# Shaping a minibinder against a polyhydroxyalkanoic acid system protein

One phenylalanine, carried on a helix, sits at the heart of this site on the target, a polyhydroxyalkanoic acid system protein from Bradymonadaceae. A 68-residue helical minibinder gathers side chains around it. All structures and effects on binding here are computed, not measured.

Target sequence: MADITIRRAHGMDHAEAKDKVHQIVDDLDYVDTAKWNGDGTKADIKGKGFKGDVAVTDTELVVNINLKLFAKPLKGKIEDQINKRMDSYFA

Starting binder: DDIFEAILRAQEYADILESPEERKKYSKKELREMLSTAMRIVRKAVREGIYDGEIAREALRLLRRFDN

Backbone model:
Amino acid sequence: MADITIRRAHGMDHAEAKDKVHQIVDDLDYVDTAKWNGDGTKADIKGKGFKGDVAVTDTELVVNINLKLFAKPLKGKIEDQINKRMDSYFA
Amino acid sequence: DDIFEAILRAQEYADILESPEERKKYSKKELREMLSTAMRIVRKAVREGIYDGEIAREALRLLRRFDN
């Protein structure tokens, strides 16, 4: 079970949603690496204190984040920052 | 904000200390400074109410493994 799970309906076509998700991942300051799959719909992401994955489906953005020991108490701040990025791109 | 970034730095230092491959990149003095800094960050996180006692104890226990 991930420490942070975010599911958000995007309400746009798949190509537009995919483009926005790539922009969100590029804008997250904490992400050191992102490894996208062949069609660009899923990524494994890694940063200081966390590992996770991002996926875009026809209808939803799904984010799963696991936090390492020192970062676990930061769950709320990290979740808030991800939600802010999503609000910026999907509002 | 400063404490958020500091906590992530403490995690990064702990990762370095736990990795034989990463430890080779640093002198003994540098590794001791990383350890000392990480411990100071944990104690600051407790003082600021970010860490409860359980997280602080686990973090310090991990770091003390490298205090030799």

That phenylalanine, target Phe70, is surrounded by binder Ile7, Ala10, Gln11 and Ala14 from helix 1, Val42 from helix 3, Tyr51 from a loop, and Ala59 and Leu63 from helix 4. Each round changes the best binder so far, called the reference, and is judged against it.

## Round 1

Is predicted binding worse or better with I7S, Q11I and L63Y? Far worse, so the starting design remains the reference.

All three original residues touch target Phe70, and binder Gln11 also hydrogen-bonds to the backbone of target Leu69 and Phe70. Isoleucine's side chain cannot make those bonds, serine offers less nonpolar surface, and tyrosine needs more room. Any of these could matter, but the variant cannot be placed reliably on the target.

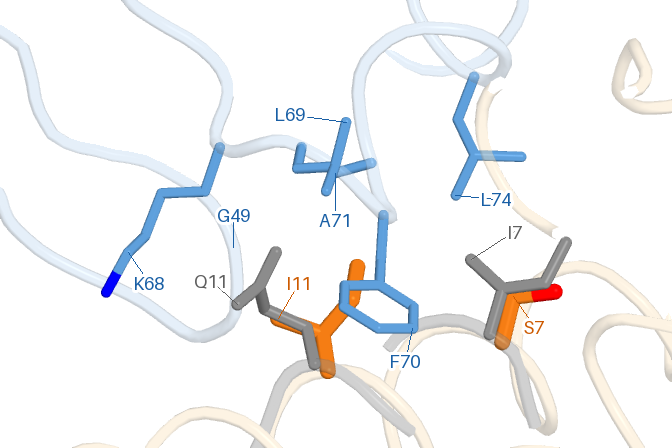
Q11I and I7S, overlaid on the earlier pose near target Leu69, Phe70 and Leu74, with old side chains gray, new ones orange and target residues blue. Only one of the repeated predictions is pictured each time, with dashes for its possible hydrogen bonds; the text follows the consensus of the predictions, so the two can differ.

## Round 2

Would a variant with A10G and V42Y outcompete the reference? No, it is predicted to lose badly, and it is dropped.

Binder Ala10 and Val42 flank target Phe70 from different helices. Glycine removes a methyl group and tends to loosen helices, while tyrosine may crowd the target's ring. No dependable bound structure emerges to tell these possibilities apart.

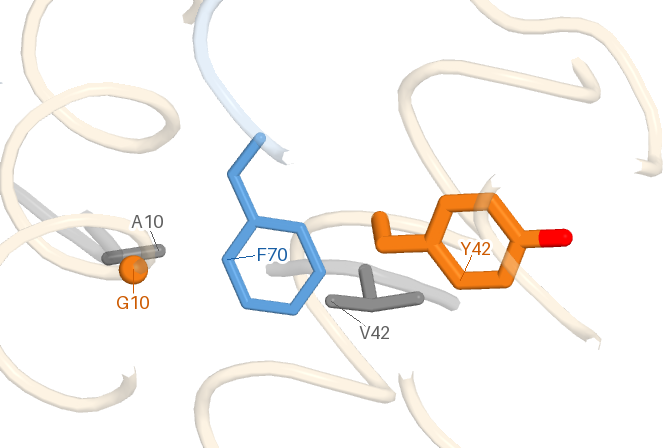
V42Y and A10G beside target Phe70.

## Round 3

Do F4Y, Q11I and A59W make the binder bind better? No, modelled binding falls sharply, and the reference stays.

Binder Phe4, on helix 1, lies against target Tyr30, Leu74, Lys77 and Ile78. The variant adds a hydroxyl there, again gives up Gln11's hydrogen bonds, and puts tryptophan where a small alanine meets target Phe70. Its placement is uncertain, and no single change can be blamed.

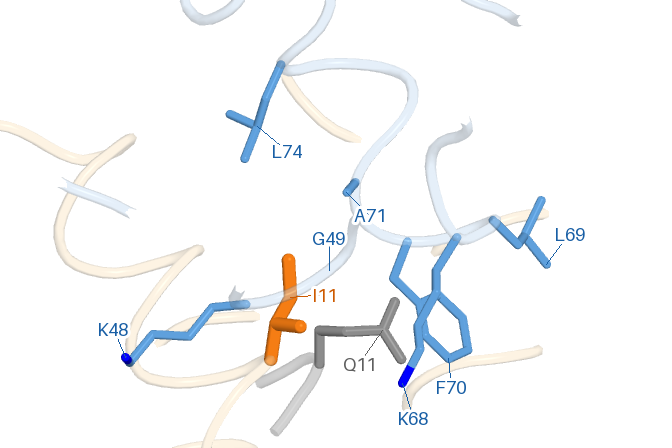
Q11I near target Lys68, Leu69 and Phe70.

## Round 4

Would V42F hurt the binder's grip? Yes, the predicted grip weakens greatly, so valine stays.

Binder Val42 borders target Phe70, and this change alone leaves no convincing bound arrangement. Together with round 2, it suggests that an aromatic ring here takes space the target's own ring needs.

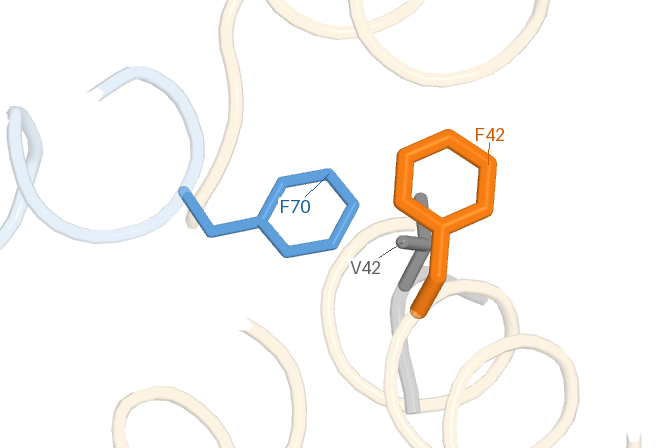
V42F next to target Phe70.

## Round 5

Do E12D, I50L and L63A strengthen, weaken or preserve binding? They weaken it severely, by this prediction, and none is kept.

In the reference, binder Glu12 on helix 1 rests against target Lys48, loop residue Ile50 grazes target Pro73 and Leu74, and Leu63 meets target Phe70. Shortening positions 12 and 63 may cost packing, though the variant yields no trustworthy complex to inspect.

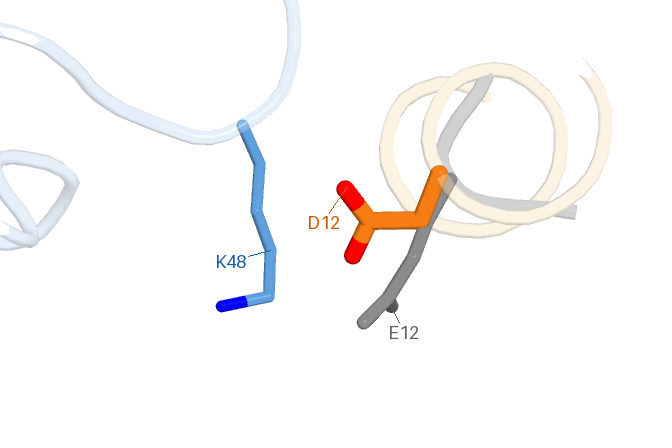
E12D beside target Lys48.

## Round 6

Would F4I, A14Y and A59I help or hurt the interaction? They are predicted to help, and the variant becomes the reference.

Binder Ile4 keeps target Tyr30, Leu74 and Lys77 but releases Ile78. Tyr14 and Ile59 both meet target Phe70, with Ile59 also reaching target Leu69. Enlarging these alanines may enclose the ring more snugly, though the three changes share the credit.

Elsewhere, binder Asp2 gains a hydrogen bond to target Tyr30, and Ile50 reaches target Lys77. Binder Val42 and Tyr51 stop packing against Phe70, and binder Glu58 leaves Leu69.

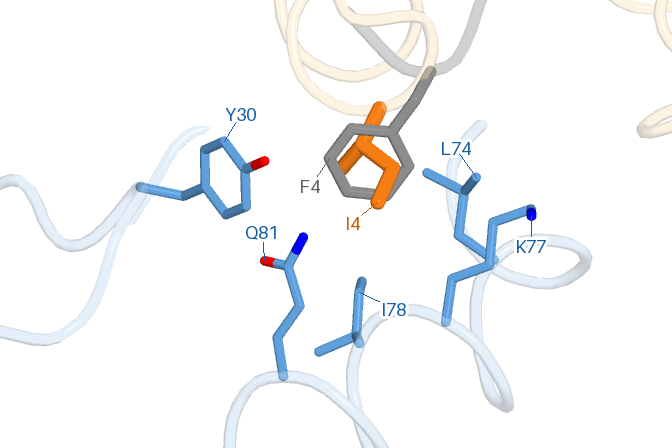
F4I among target Tyr30, Leu74, Lys77 and Ile78.

## Round 7

Is binding worse or better with L8F? Better, the prediction says, and Phe8 joins the reference.

On helix 1, binder Leu8 touches target Tyr30 and Lys48. Phenylalanine keeps both and extends to target Gly49, Phe50, Ala71 and Ile78. This change stands alone, so the gain is its own, probably because the ring fills a largely nonpolar hollow.

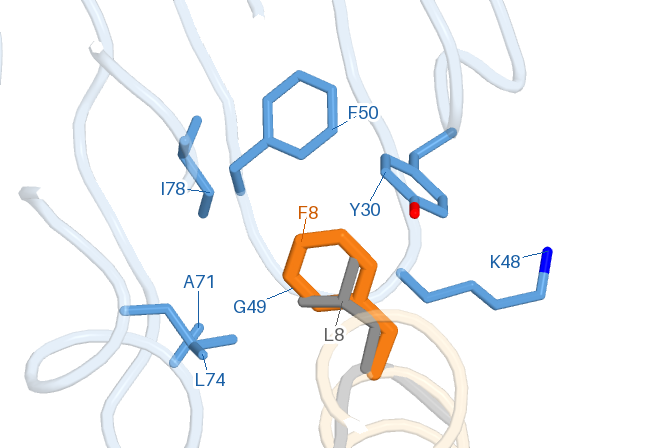
L8F with target Tyr30, Gly49, Phe50, Ala71 and Ile78.

## Round 8

Would the I50V variant outcompete the reference? Plausibly not; their computed binding is about even, so isoleucine stays.

This binder loop position trades contact with target Lys77 for target Leu74. Either branched, nonpolar side chain appears to serve.

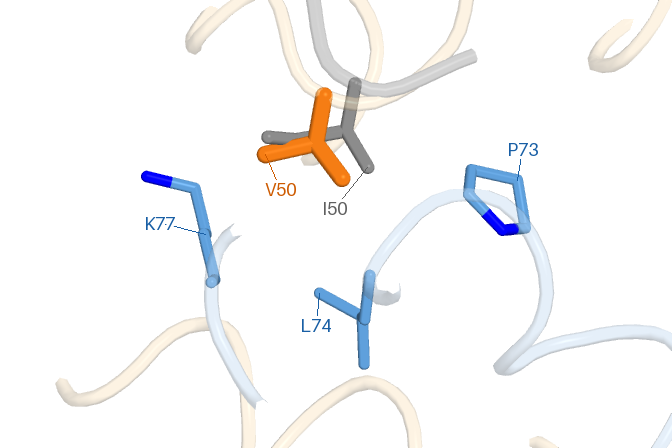
I50V near target Pro73, Leu74 and Lys77.

## Round 9

Do F8H, E12Y and D15Y improve binding? No, expected binding drops steeply, and all three are discarded.

Histidine brings polarity to the hollow that binder Phe8 fills. The tyrosines remove negative charges from helix 1, where Glu12 meets target Lys48 and Asp15 forms a salt bridge with target Lys68. Each is a plausible cost, but the variant has no reliable bound position.

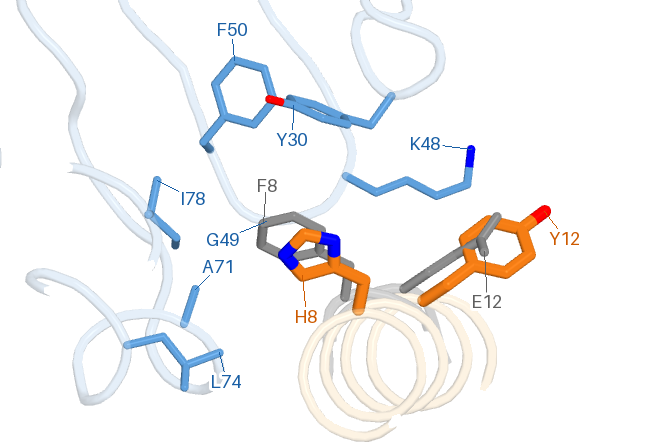
F8H and E12Y near target Tyr30, Lys48 and Phe50.

## Round 10

Would L63E hurt the binder's grip? Yes, it weakens modelled binding, and leucine is retained.

Binder Leu63 leans on target Phe70, whereas glutamate finds no lasting partner on the target. Other contacts shift too, with binder Ile55 leaving target Pro73 and Tyr51 regaining packing against Phe70. A charged group seems a poor lining for the pocket around that ring.

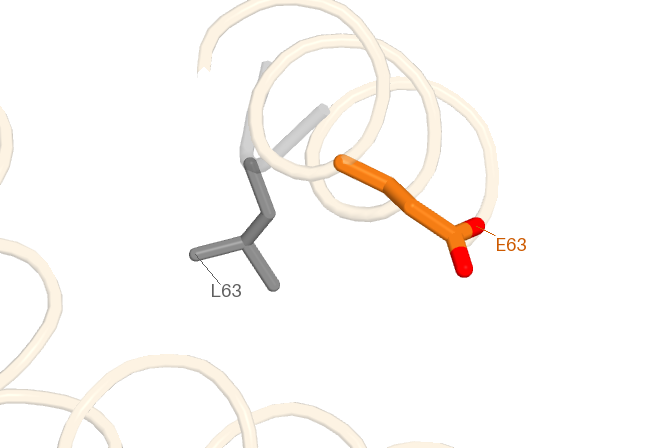
L63E, with the old binder overlaid on the new pose and no target residue near enough to draw.

## Round 11

Does Y14W strengthen, weaken or preserve binding? It weakens it, by this computed estimate, so Tyr14 stays.

Tryptophan keeps tyrosine's contact with target Phe70 and adds target Leu69, while binder Glu5, Phe8 and Val42 gain contacts too. These gains do not explain the decline; touching more of the target need not mean fitting it better.

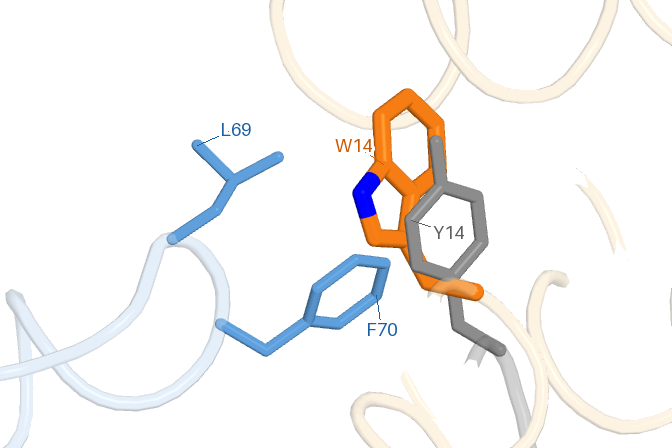
Y14W beside target Leu69 and Phe70.

## Round 12

Would F8W, A10W and Q11E help or hurt? They hurt the predicted interaction badly, leaving the reference unchanged.

No credible complex results. Tryptophan may overfill the hollow occupied by binder Phe8, or the space between Ala10 and target Phe70. Glutamate also lacks the amide with which Gln11 can donate a hydrogen bond to the target backbone.

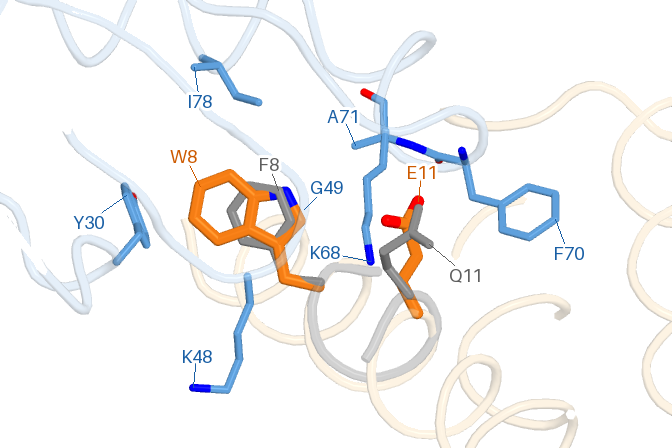
F8W and Q11E near target Tyr30, Lys68 and Phe70.

## Round 13

Is binding worse or better with D1V and L62F? It is computed to be worse, and neither is carried forward.

Binder position 1 has no stable target contact before or after. On helix 4, Phe62 presses against target Leu69, which Leu62 only brushes, and binder Val42 returns to target Phe70. The contacts leave this loss unexplained.

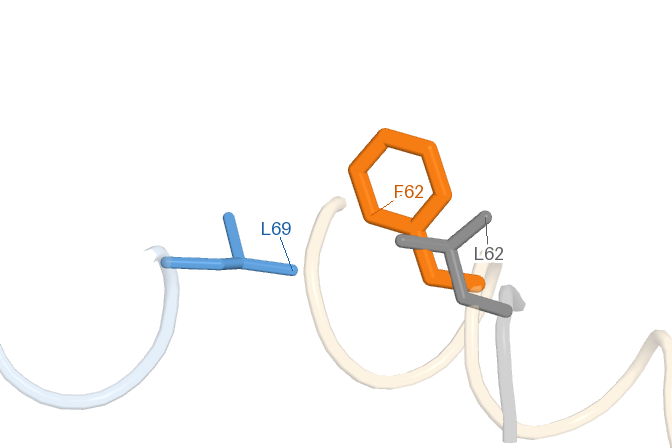
L62F next to target Leu69.

## Round 14

Would the Y51R variant outcompete the reference? No, it is expected to lose, so tyrosine remains.

From its loop, binder Tyr51 hydrogen-bonds to the backbone of target Phe70 and rests on target Pro73. Arginine does neither, and binder Ile50 also slips off target Lys77. Tyrosine's rigid ring probably both packs and positions the hydrogen bond, which a flexible charged chain does not reproduce.

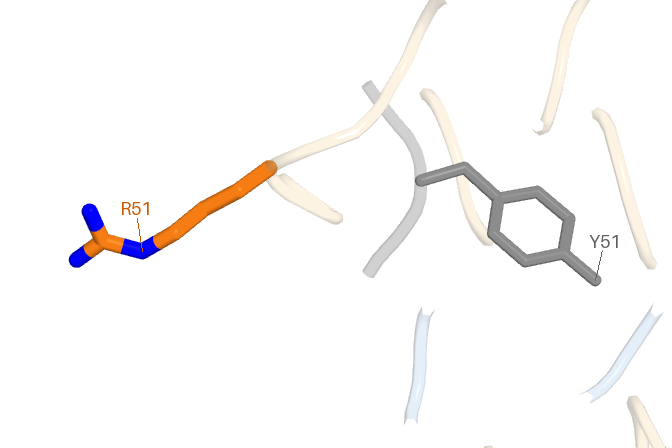
Y51R, with the old binder superimposed on the new pose and no target residue within drawing range.

## Round 15

Does L62A make the binder bind better? No, predicted binding declines, and Leu62 is kept.

Leucine and alanine both merely skim target Leu69, so the contacts offer little explanation. Leucine might instead support the binder's own packing around helix 4.

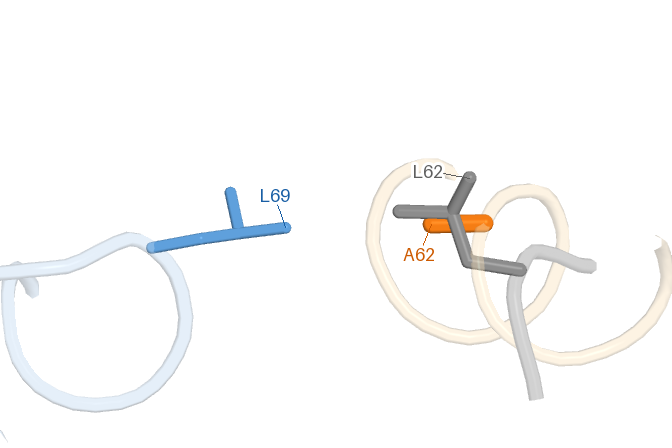
L62A near target Leu69.

## Round 16

Would I4T, E5D and I7L hurt the binder's grip? Yes, the modelled grip is far weaker, and the reference holds.

On helix 1, Thr4 swaps packing against target Lys77 for a hydrogen bond, and Asp5 hydrogen-bonds to target Tyr30, which Glu5 only grazes. Leu7 keeps target Leu74 but loses Phe70, while binder Ile50 and Ile55 also lose packing. The new polar bonds apparently cannot repay the lost nonpolar fit.

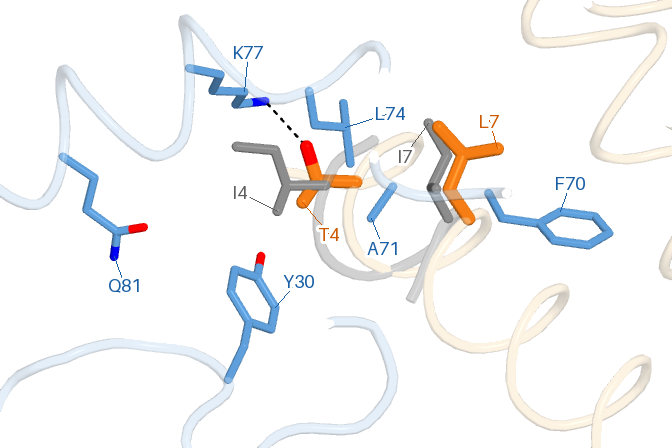
I4T and I7L among target Tyr30, Phe70, Leu74 and Lys77.

## Round 17

Do D15E and I55V strengthen, weaken or preserve binding? They strengthen it, by this prediction, and both enter the reference.

Binder Glu15 keeps aspartate's salt bridge to target Lys68, and its longer chain also lies against that lysine. On helix 4, Val55 only brushes target Pro73, where isoleucine sits more closely. Glutamate's reach is a plausible explanation, but neither change is tested alone.

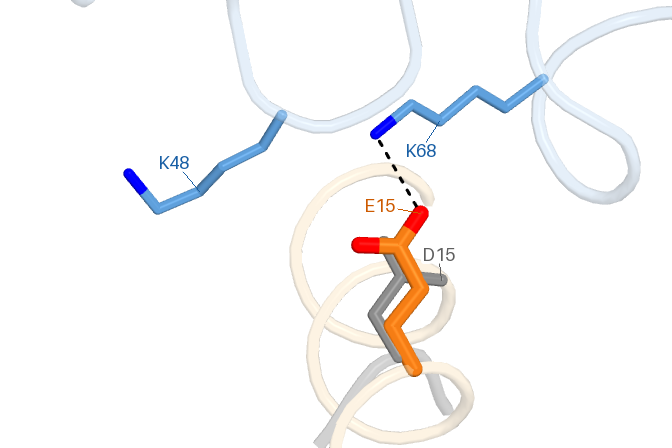
D15E with target Lys48 and Lys68.

## The best design

The best design carries F4I, L8F, A14Y, D15E, I55V and A59I. Its interface is modelled with confidence, and its predicted binding is far better than the starting binder's.

Final sequence: DDIIEAIFRAQEYYEILESPEERKKYSKKELREMLSTAMRIVRKAVREGIYDGEVAREILRLLRRFDN

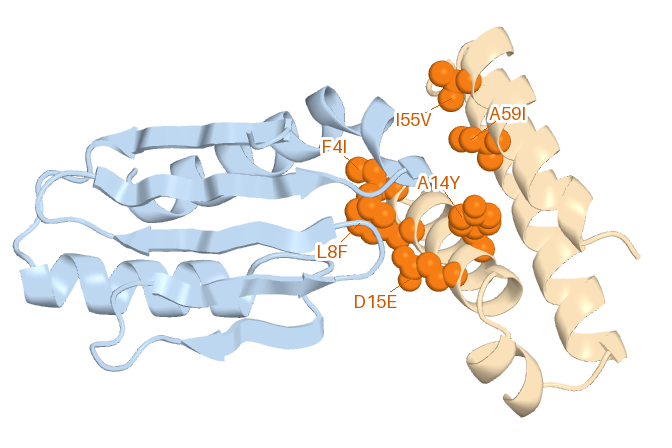
The whole final complex, with the target pale blue, the binder pale orange and side chains that differ from the start as orange spheres.

## What this target wants

The predictions favor a snug, largely nonpolar pocket around target Phe70, built from binder Ile7, Ala10, Tyr14, Ile59 and Leu63. Binder Gln11's amide and Tyr51's hydroxyl secure the adjoining target backbone. Phenylalanine at binder position 8 suits the hollow by target Tyr30 and Phe50, while branched nonpolar residues at binder positions 4 and 50 cover target Leu74. Glutamates at binder positions 12 and 15 face target Lys48 and Lys68.

In the binder, the predictions disfavor an aromatic ring at 42, glutamate at 63, tryptophan at 14, arginine at 51 and alanine at 62. Replacing Ile7, Ala10 or Gln11 also looks risky, although that evidence comes only from combined changes.